# A nanobody against a Sel1 repeat protein

The target is a Sel1 repeat family protein from Dyella, possibly a single domain of it. The site is mostly helical, with a few connecting loops, and mixes hydrophobic, polar and acidic side chains. All structures and binding outcomes here are model outputs rather than measurements.

Target sequence: MKRPKSSVPPTLRATMARCFLEASCYLEELGAMEEAISLLRRAASMGSVEAQVNLGVAFSYGMGVDQDEGISRQWLKRAAQAGSSQGAHNLALSYLEHDDPRWAIYWFKRADALGDEDARAYLDALEGVRG

Starting nanobody: QVQLAESGGGLVQAGGSLRLSCAASGRSFSRGFMGWFRQAPGKERDFVAGISRNGDGTYYADSVKGRFTITRDNYKNTLYLQMDSLKPEDTAVYYCKGGGLFIGGDGNNYVWGQGTLVTVSS

Computed backbone of the complex, before any changes:
């Protein structure tokens, strides 16, 4: 086999993902939201978990995209499954915002397990409210 | 870009009341779920109360239910916490929290205020 599959080496892919993520934040500051979303999609395809969380946030609030909570939750769940405590935390907030406290509790427990230091505070309040 | 500023803290006797405010800087305001948290010396930050974007859903820690009321005014870009029947164990620095921000690197996609001290004397 003379030539391997065309692929970006893992360390370069991580560097590119970080660059796309940072550029998306800069474009957001300039108000170029559609362009920021394009770079977030690139960063996410390169493995940026932060970009997955940011796409979730963007869809929750219609930032450079049409608002869609279902799409938001898909991105946040992918981030959580990739080990993001922020993905799990934001997914829990999405369920809480839409009056689904049982699913909010589930995802706050996942966020806590992933190292989210704020999740316990929410869990104490929610589990007491259900009583 | 978004900055949150709490006010209304102070010294009050047990049984008294305080009203905390959290104002966003300029014309900015959090787009999502907002909340009040508190931290007593030597303890972790605890959730106190939260409110949905539209104000329709409110959530309270058991320790403050029936005594505290969270509200928001999206026109004035302000979050409020009315604290009645205050107890010495309510003594803490109170923080407001807003979301709906992008994260870059290790940052969070939410913002905290700097805090306002509430001291309840017995």
């Amino acid at each position: 086999m003379k030539r391997p599959k065309s692929s970006v080496p893992p360390t370069l892919r991580a560097t590119m993902a970080r660059c796309f993520l940072e550029a998306s934040c800069y474009l957001e500051e300039l108000g170029a939201m559609e362009e920021a979303i394009s770079l977030l999609r690139r960063a996410a395809s390169m493995g940026s978990v932060e970009a997955q969380v940011n796409l979730g946030v963007a869809f929750s609030y219609g930032m450079g995209v049409d608002q869609d909570e279902g799409i938001s939750r898909q991105w946040l769940k992918r981030a959580a499954q990739a080990g993001s405590s922020q993905g799990a935390h934001n997914l829990a907030l999405s369920y809480l915002e839409h009056d689904d406290p049982r699913w909010a509790i589930y995802w706050f427990k996942r966020a806590d397990a992933l190292g989210d230091e704020d999740a316990r505070a929410y869990l104490d309040a929610l589990e007491g409210v259900r009583g | 870009q978004v900055q949150l500023a709490e006010s209304g803290g102070g010294l009050v006797q047990a049984g008294g009341s305080l009203r905390l405010s959290c104002a966003a800087s300029g014309r900015s305001f959090s787009r999502g779920f907002m909340g009040w948290f508190r931290q007593a010396p030597g303890k972790e930050r605890d959730f106190v109360a939260g409110i949905s974007r539209n104000g329709d859903g409110t959530y309270y820690a058991d320790s403050v239910k029936g005594r505290f009321t969270i509200t928001r005014d999206n026109y004035k870009n302000t979050l409020y916490l009315q604290m009645d029947s205050l107890k010495p164990e309510d003594t803490a620095v109170y923080y407001c929290k807003g979301g709906g921000l992008f994260i870059g690197g290790d940052g969070n996609n939410y913002v905290w205020g700097q805090g306002t001290l509430v001291t309840v004397s017995s």

Numbering runs sequentially along each chain, not by an antibody scheme. Each round edits the template, meaning the best binder so far.

## CDR3 against the helices

Round 1 makes the edit I103V, which improves predicted affinity. The binder's Ile103 rests against the target's Glu50 and Val53. Valine, one carbon shorter, gives up that packing but keeps the backbone hydrogen bond to target Asn54. Elsewhere, binder Tyr59 gains a hydrogen bond to target Asp99, and binder Asn108 settles against target Gln86. The smaller side chain may let the binder seat better. This variant becomes the template.

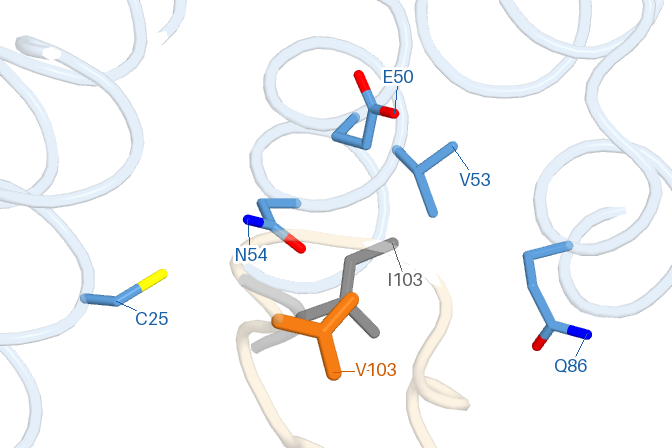
I103V near target Glu50, Val53 and Asn54, with the old side chain gray, the new one orange and target residues blue. Dashes in these pictures mark polar contacts in a single prediction; the text counts only contacts that most of the models share.

Round 2 tries G104K, and its predicted affinity comes out about even with the template's. Glycine only grazes the target's Leu21 and Cys25, whereas lysine lies against Cys25. The contacts just gained by binder Tyr59 and Asn108 disappear, perhaps cancelling any benefit. The template stays.

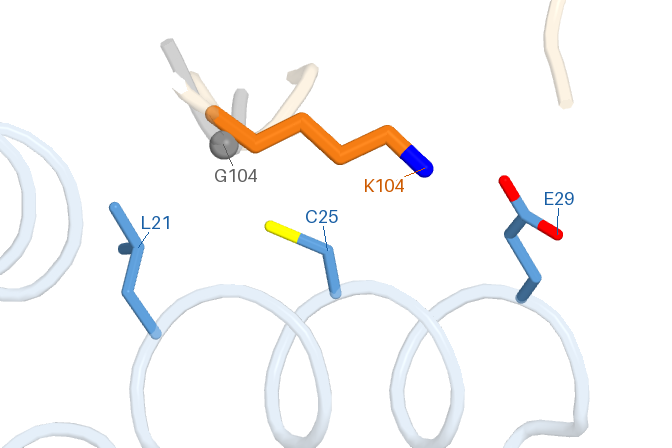
G104K beside target Leu21, Cys25 and Glu29.

## Across the three loops

In round 3, F33L, G100I and L101F together greatly weaken predicted binding. In the template, binder Phe33 covers the target's Leu93, Leu96 and Glu97, while binder Gly100 and Leu101 lightly touch the area around target Val57. The variant has no reliable modelled placement, so its contacts are unknown. Added bulk in CDR3 might crowd the loop, but no edit can be singled out.

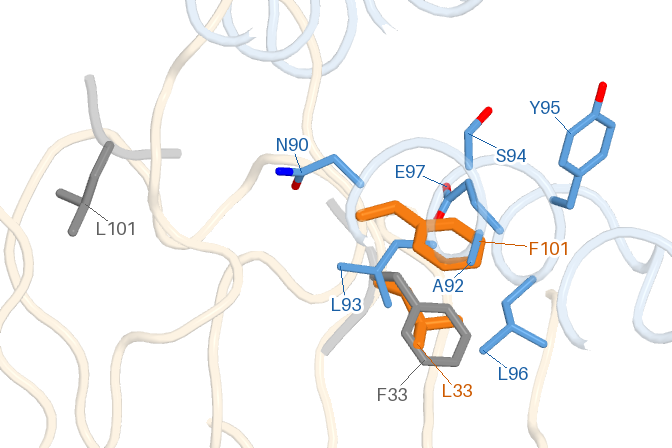
F33L and L101F laid onto the earlier pose, with target Leu93, Leu96 and Glu97.

Round 4 combines R27E, F33L and N108M, and predicted affinity again falls sharply. Binder Arg27 had donated a hydrogen bond to the target's Glu29 backbone, which glutamate cannot do. Methionine likewise cannot replace the bond from binder Asn108 to target Gln86. These losses are plausible causes, though the variant cannot be positioned with confidence.

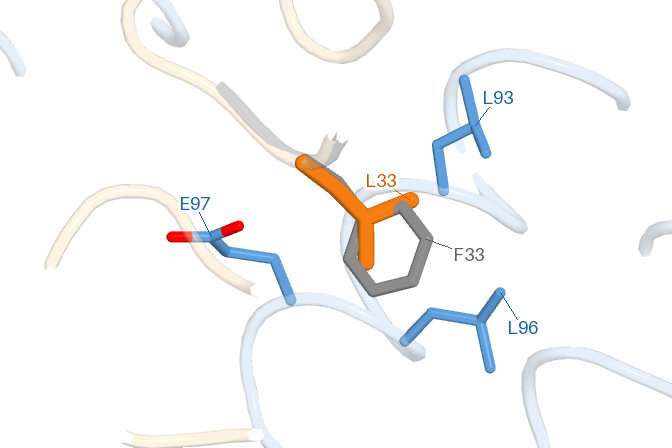
F33L overlaid on the earlier pose beside target Leu93, Leu96 and Glu97.

Round 5's variant, with R53K, V103I and G105S, comes out far behind the template in predicted affinity. Binder Arg53 forms salt bridges with the target's Glu69 and Glu97 and a hydrogen bond to its Ser60 backbone. Lysine keeps the charge but retains only packing and a backbone bond with Glu97, probably because it lacks arginine's broad array of donors. Ile103 restores its earlier packing, Ser105 bonds to target Glu22, and binder Tyr110 trades its bond to target Asp118 for one to Asn90. The lost salt bridges are a likely cost, but undoing round 1 may also contribute.

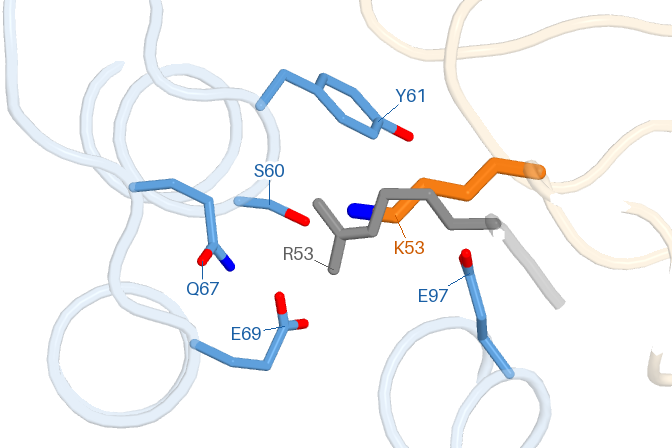
R53K among target Ser60, Glu69 and Glu97.

In round 6, Y59T, G107R and Y110F make predicted binding much weaker, and no dependable pose emerges. Threonine is probably too short to reach the target's Leu96 and Asp99 as Tyr59 does. Phenylalanine lacks the hydroxyl Tyr110 can offer target Asp118, and arginine adds bulk where Gly107 skims target Gln86. Any of these could matter. The round 1 template remains.

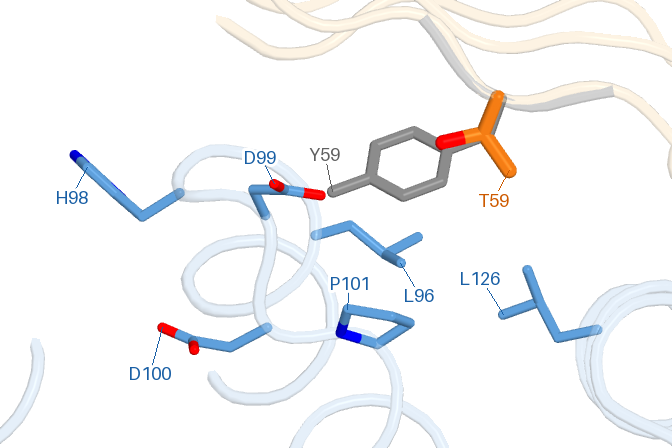
Y59T superimposed on the earlier pose, near target Leu96, Asp99 and Pro101.

## CDR2 and its neighbors

Round 7 brings S52T, G57S and G99P, and predicted affinity improves. Thr52, with its extra methyl group, rests against the target's Glu97, which serine only brushed. Ser57 comes within light contact of target Asp99. Pro99 lies against target Tyr61, which glycine hardly reached, and may also stiffen CDR3. Binder Arg27 loses its bond to target Glu29. Closer packing may explain the gain, but the credit belongs to the set, and all three edits enter the template.

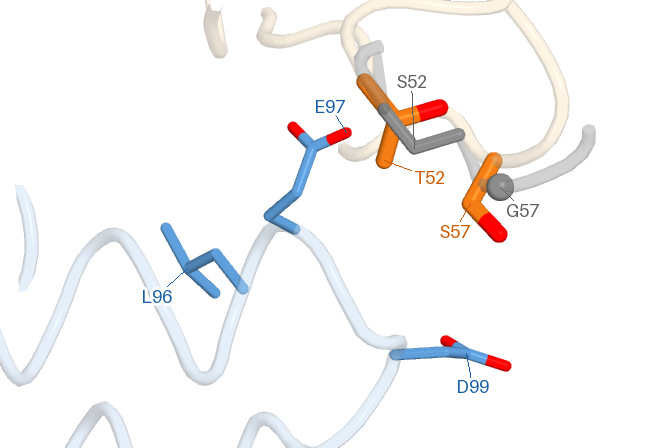
S52T and G57S beside target Leu96, Glu97 and Asp99.

Round 8 tests F33L alone, and its predicted affinity is about level with the template's. Both side chains contact the target's Leu96. Leu33 adds a backbone hydrogen bond to target Glu97, while binder Tyr59 loses its bond to target Asp99. An aromatic ring seems unnecessary here. That points toward the other edits in rounds 3 and 4, although the template has since changed. Phe33 stays.

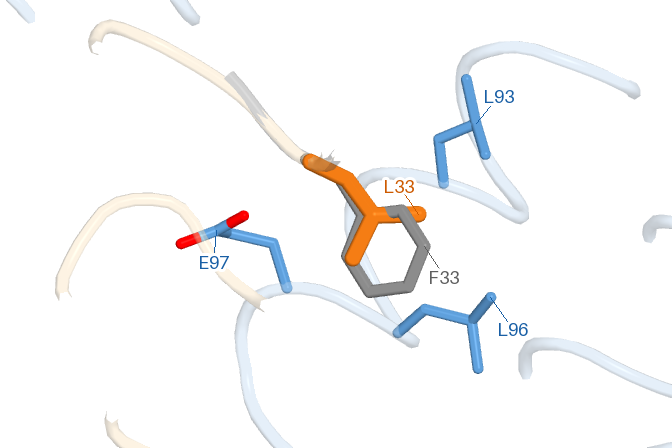
F33L facing target Leu93, Leu96 and Glu97.

In round 9, Y110D weakens predicted binding. Binder Tyr110 lies against the target's His89 and Asp118 and hydrogen-bonds to the latter. Aspartate keeps only a hydrogen bond to His89. Binder Asn109 gains a bond to target Asn90, but binder Arg53 loses its salt bridge to target Glu69. Removing the ring and placing a negative charge near Asp118 probably both hurt.

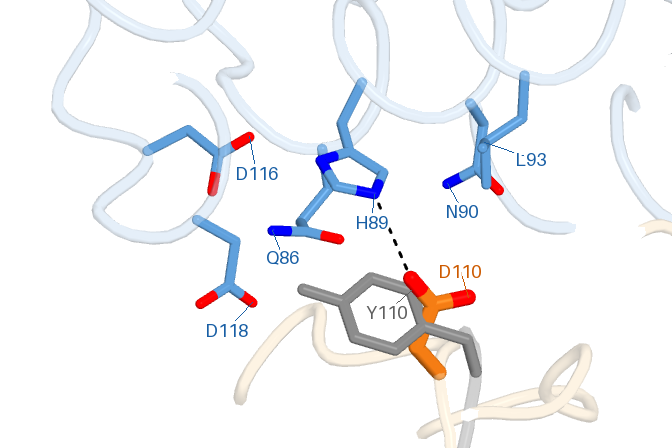
Y110D near target His89, Asn90 and Asp118.

Round 10's edit, D56G, leaves predicted affinity essentially as it is. Neither residue makes lasting contact with the target, which fits the result. The neighboring binder Ser57 gains a hydrogen bond to target Asp99 without evident benefit, and the template is unchanged.

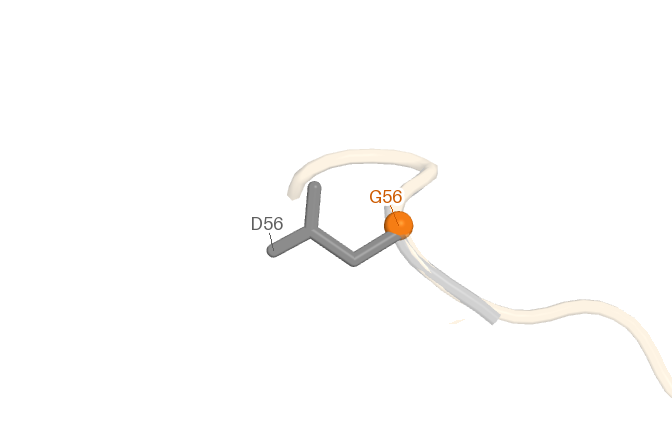
D56G, with no target residue close enough to draw.

## CDR1 and the latter part of CDR3

Round 11's variant, carrying S28T, R31N and F33L, roughly matches the template in predicted affinity. Binder position 28 stays clear of the target. Asn31 sits against target Tyr61, which arginine only grazed, and Leu33 behaves as in round 8. These small contact gains bring no clear advantage and are not kept.

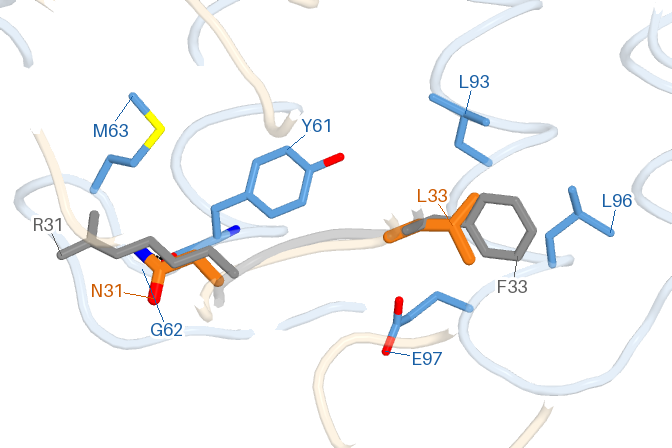
F33L and R31N with target Tyr61, Leu93, Leu96 and Glu97.

In round 12, N109L greatly weakens predicted binding. Binder Asn109 hydrogen-bonds to the target's Asn54 and rests against its Val57. Leucine is similar in size but cannot make that bond, and it holds no steady contact. Binder Asn108 and Tyr110 also lose their bonds to target Gln86 and Asp118, despite new contacts elsewhere. Asn109 seems to help hold this stretch of CDR3 in place.

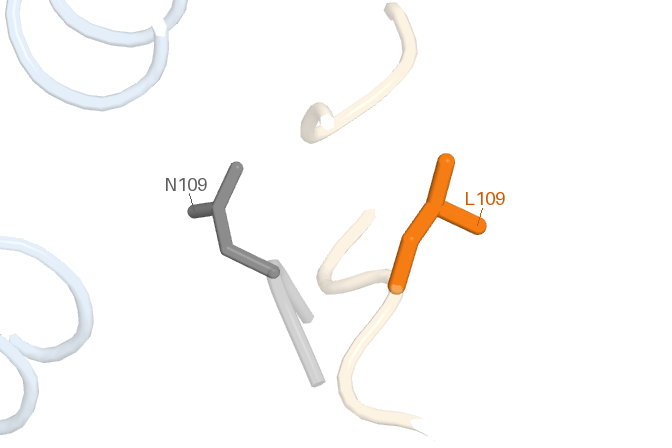
N109L with the old binder laid onto the new pose and no target residue near enough to draw.

Round 13 makes the edit R31H, with little change in predicted affinity. Histidine, like arginine, only brushes the target's Tyr61, and binder Asn109 picks up contact with target Val53. Together with round 11, this suggests a tolerant position. The template stays.

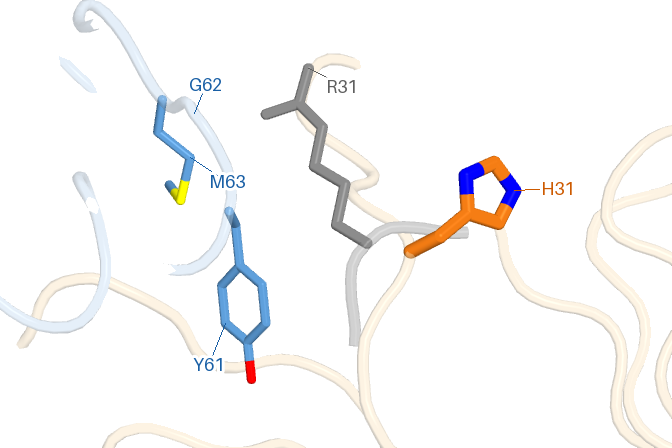
R31H near target Tyr61, Gly62 and Met63.

Round 14's N109F variant falls far behind the template in predicted affinity. The ring finds the target's Val53 and Gln86, but the bond to its Asn54 is gone. Binder Asn108 again loses target Gln86, and binder Lys97 loses its bond to target Tyr122. New salt bridges, from binder Arg27 to target Glu28 and binder Lys97 to target Asp118, do not compensate. With both hydrophobic replacements faring badly, the asparagine's polar amide appears important.

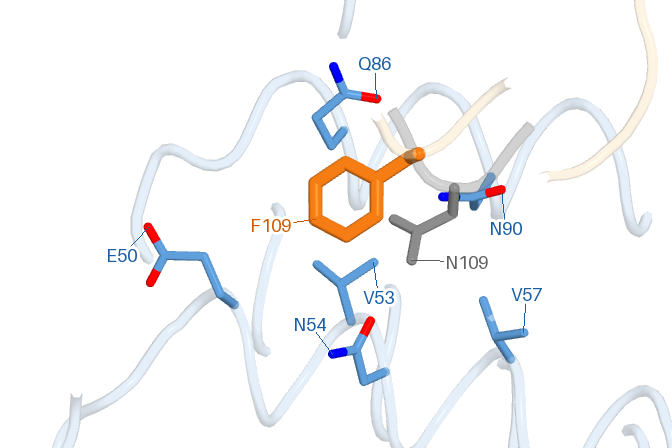
N109F among target Val53, Asn54, Val57 and Gln86.

In round 15, F33A, S57R and N108Q sharply weaken predicted binding and leave the pose uncertain. Alanine offers the target's Leu96 little surface, arginine adds bulk near its Asp99, and glutamine lengthens the side chain that bonded to its Gln86. Their separate effects cannot be resolved.

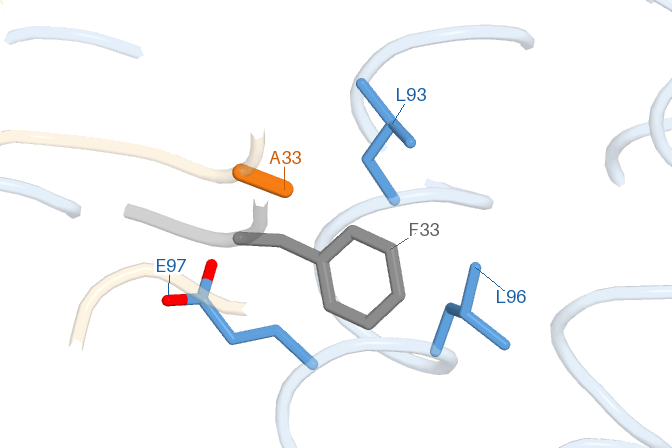
F33A beside target Leu93, Leu96 and Glu97.

## The whole interface

The best design is the round 7 template, carrying S52T, G57S, G99P and I103V. It is predicted to bind far better than the start, with moderate confidence in the modelled interface.

Final nanobody: QVQLAESGGGLVQAGGSLRLSCAASGRSFSRGFMGWFRQAPGKERDFVAGITRNGDSTYYADSVKGRFTITRDNYKNTLYLQMDSLKPEDTAVYYCKGPGLFVGGDGNNYVWGQGTLVTVSS

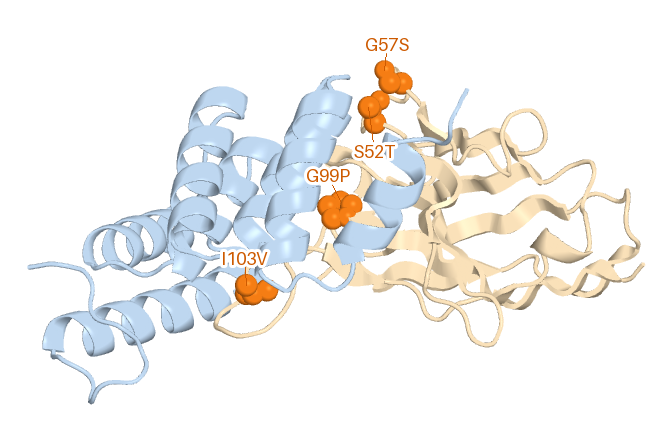
The final complex, with the target pale blue, the binder pale orange and side chains that differ from the start as orange spheres.

The modelled interface has hydrophobic supports that no round tests. Binder Phe102 nestles among the target's Met33, Leu40, Ala58 and Met63, and framework Phe37 and Phe47 cover target Ala121 and Tyr122. Binder Lys97, also untested, bonds to target His89 and Tyr122.

The predictions favor asparagine at binder position 109 to pair with target Asn54, tyrosine at 110 against target His89 and Asp118, and the compact valine at 103. They favor Thr52, Ser57 and Pro99 as a group. On evidence from combined edits only, they also favor keeping Arg53 for the target's Glu69 and Glu97, Tyr59 for its Leu96 and Asp99, and Asn108 for its Gln86. Binder position 33 accepts phenylalanine or leucine, and positions 28, 31, 56 and 104 tolerate the changes tried. The clearest things to avoid, by these predictions, are an acid at 110 and a hydrophobic side chain at 109.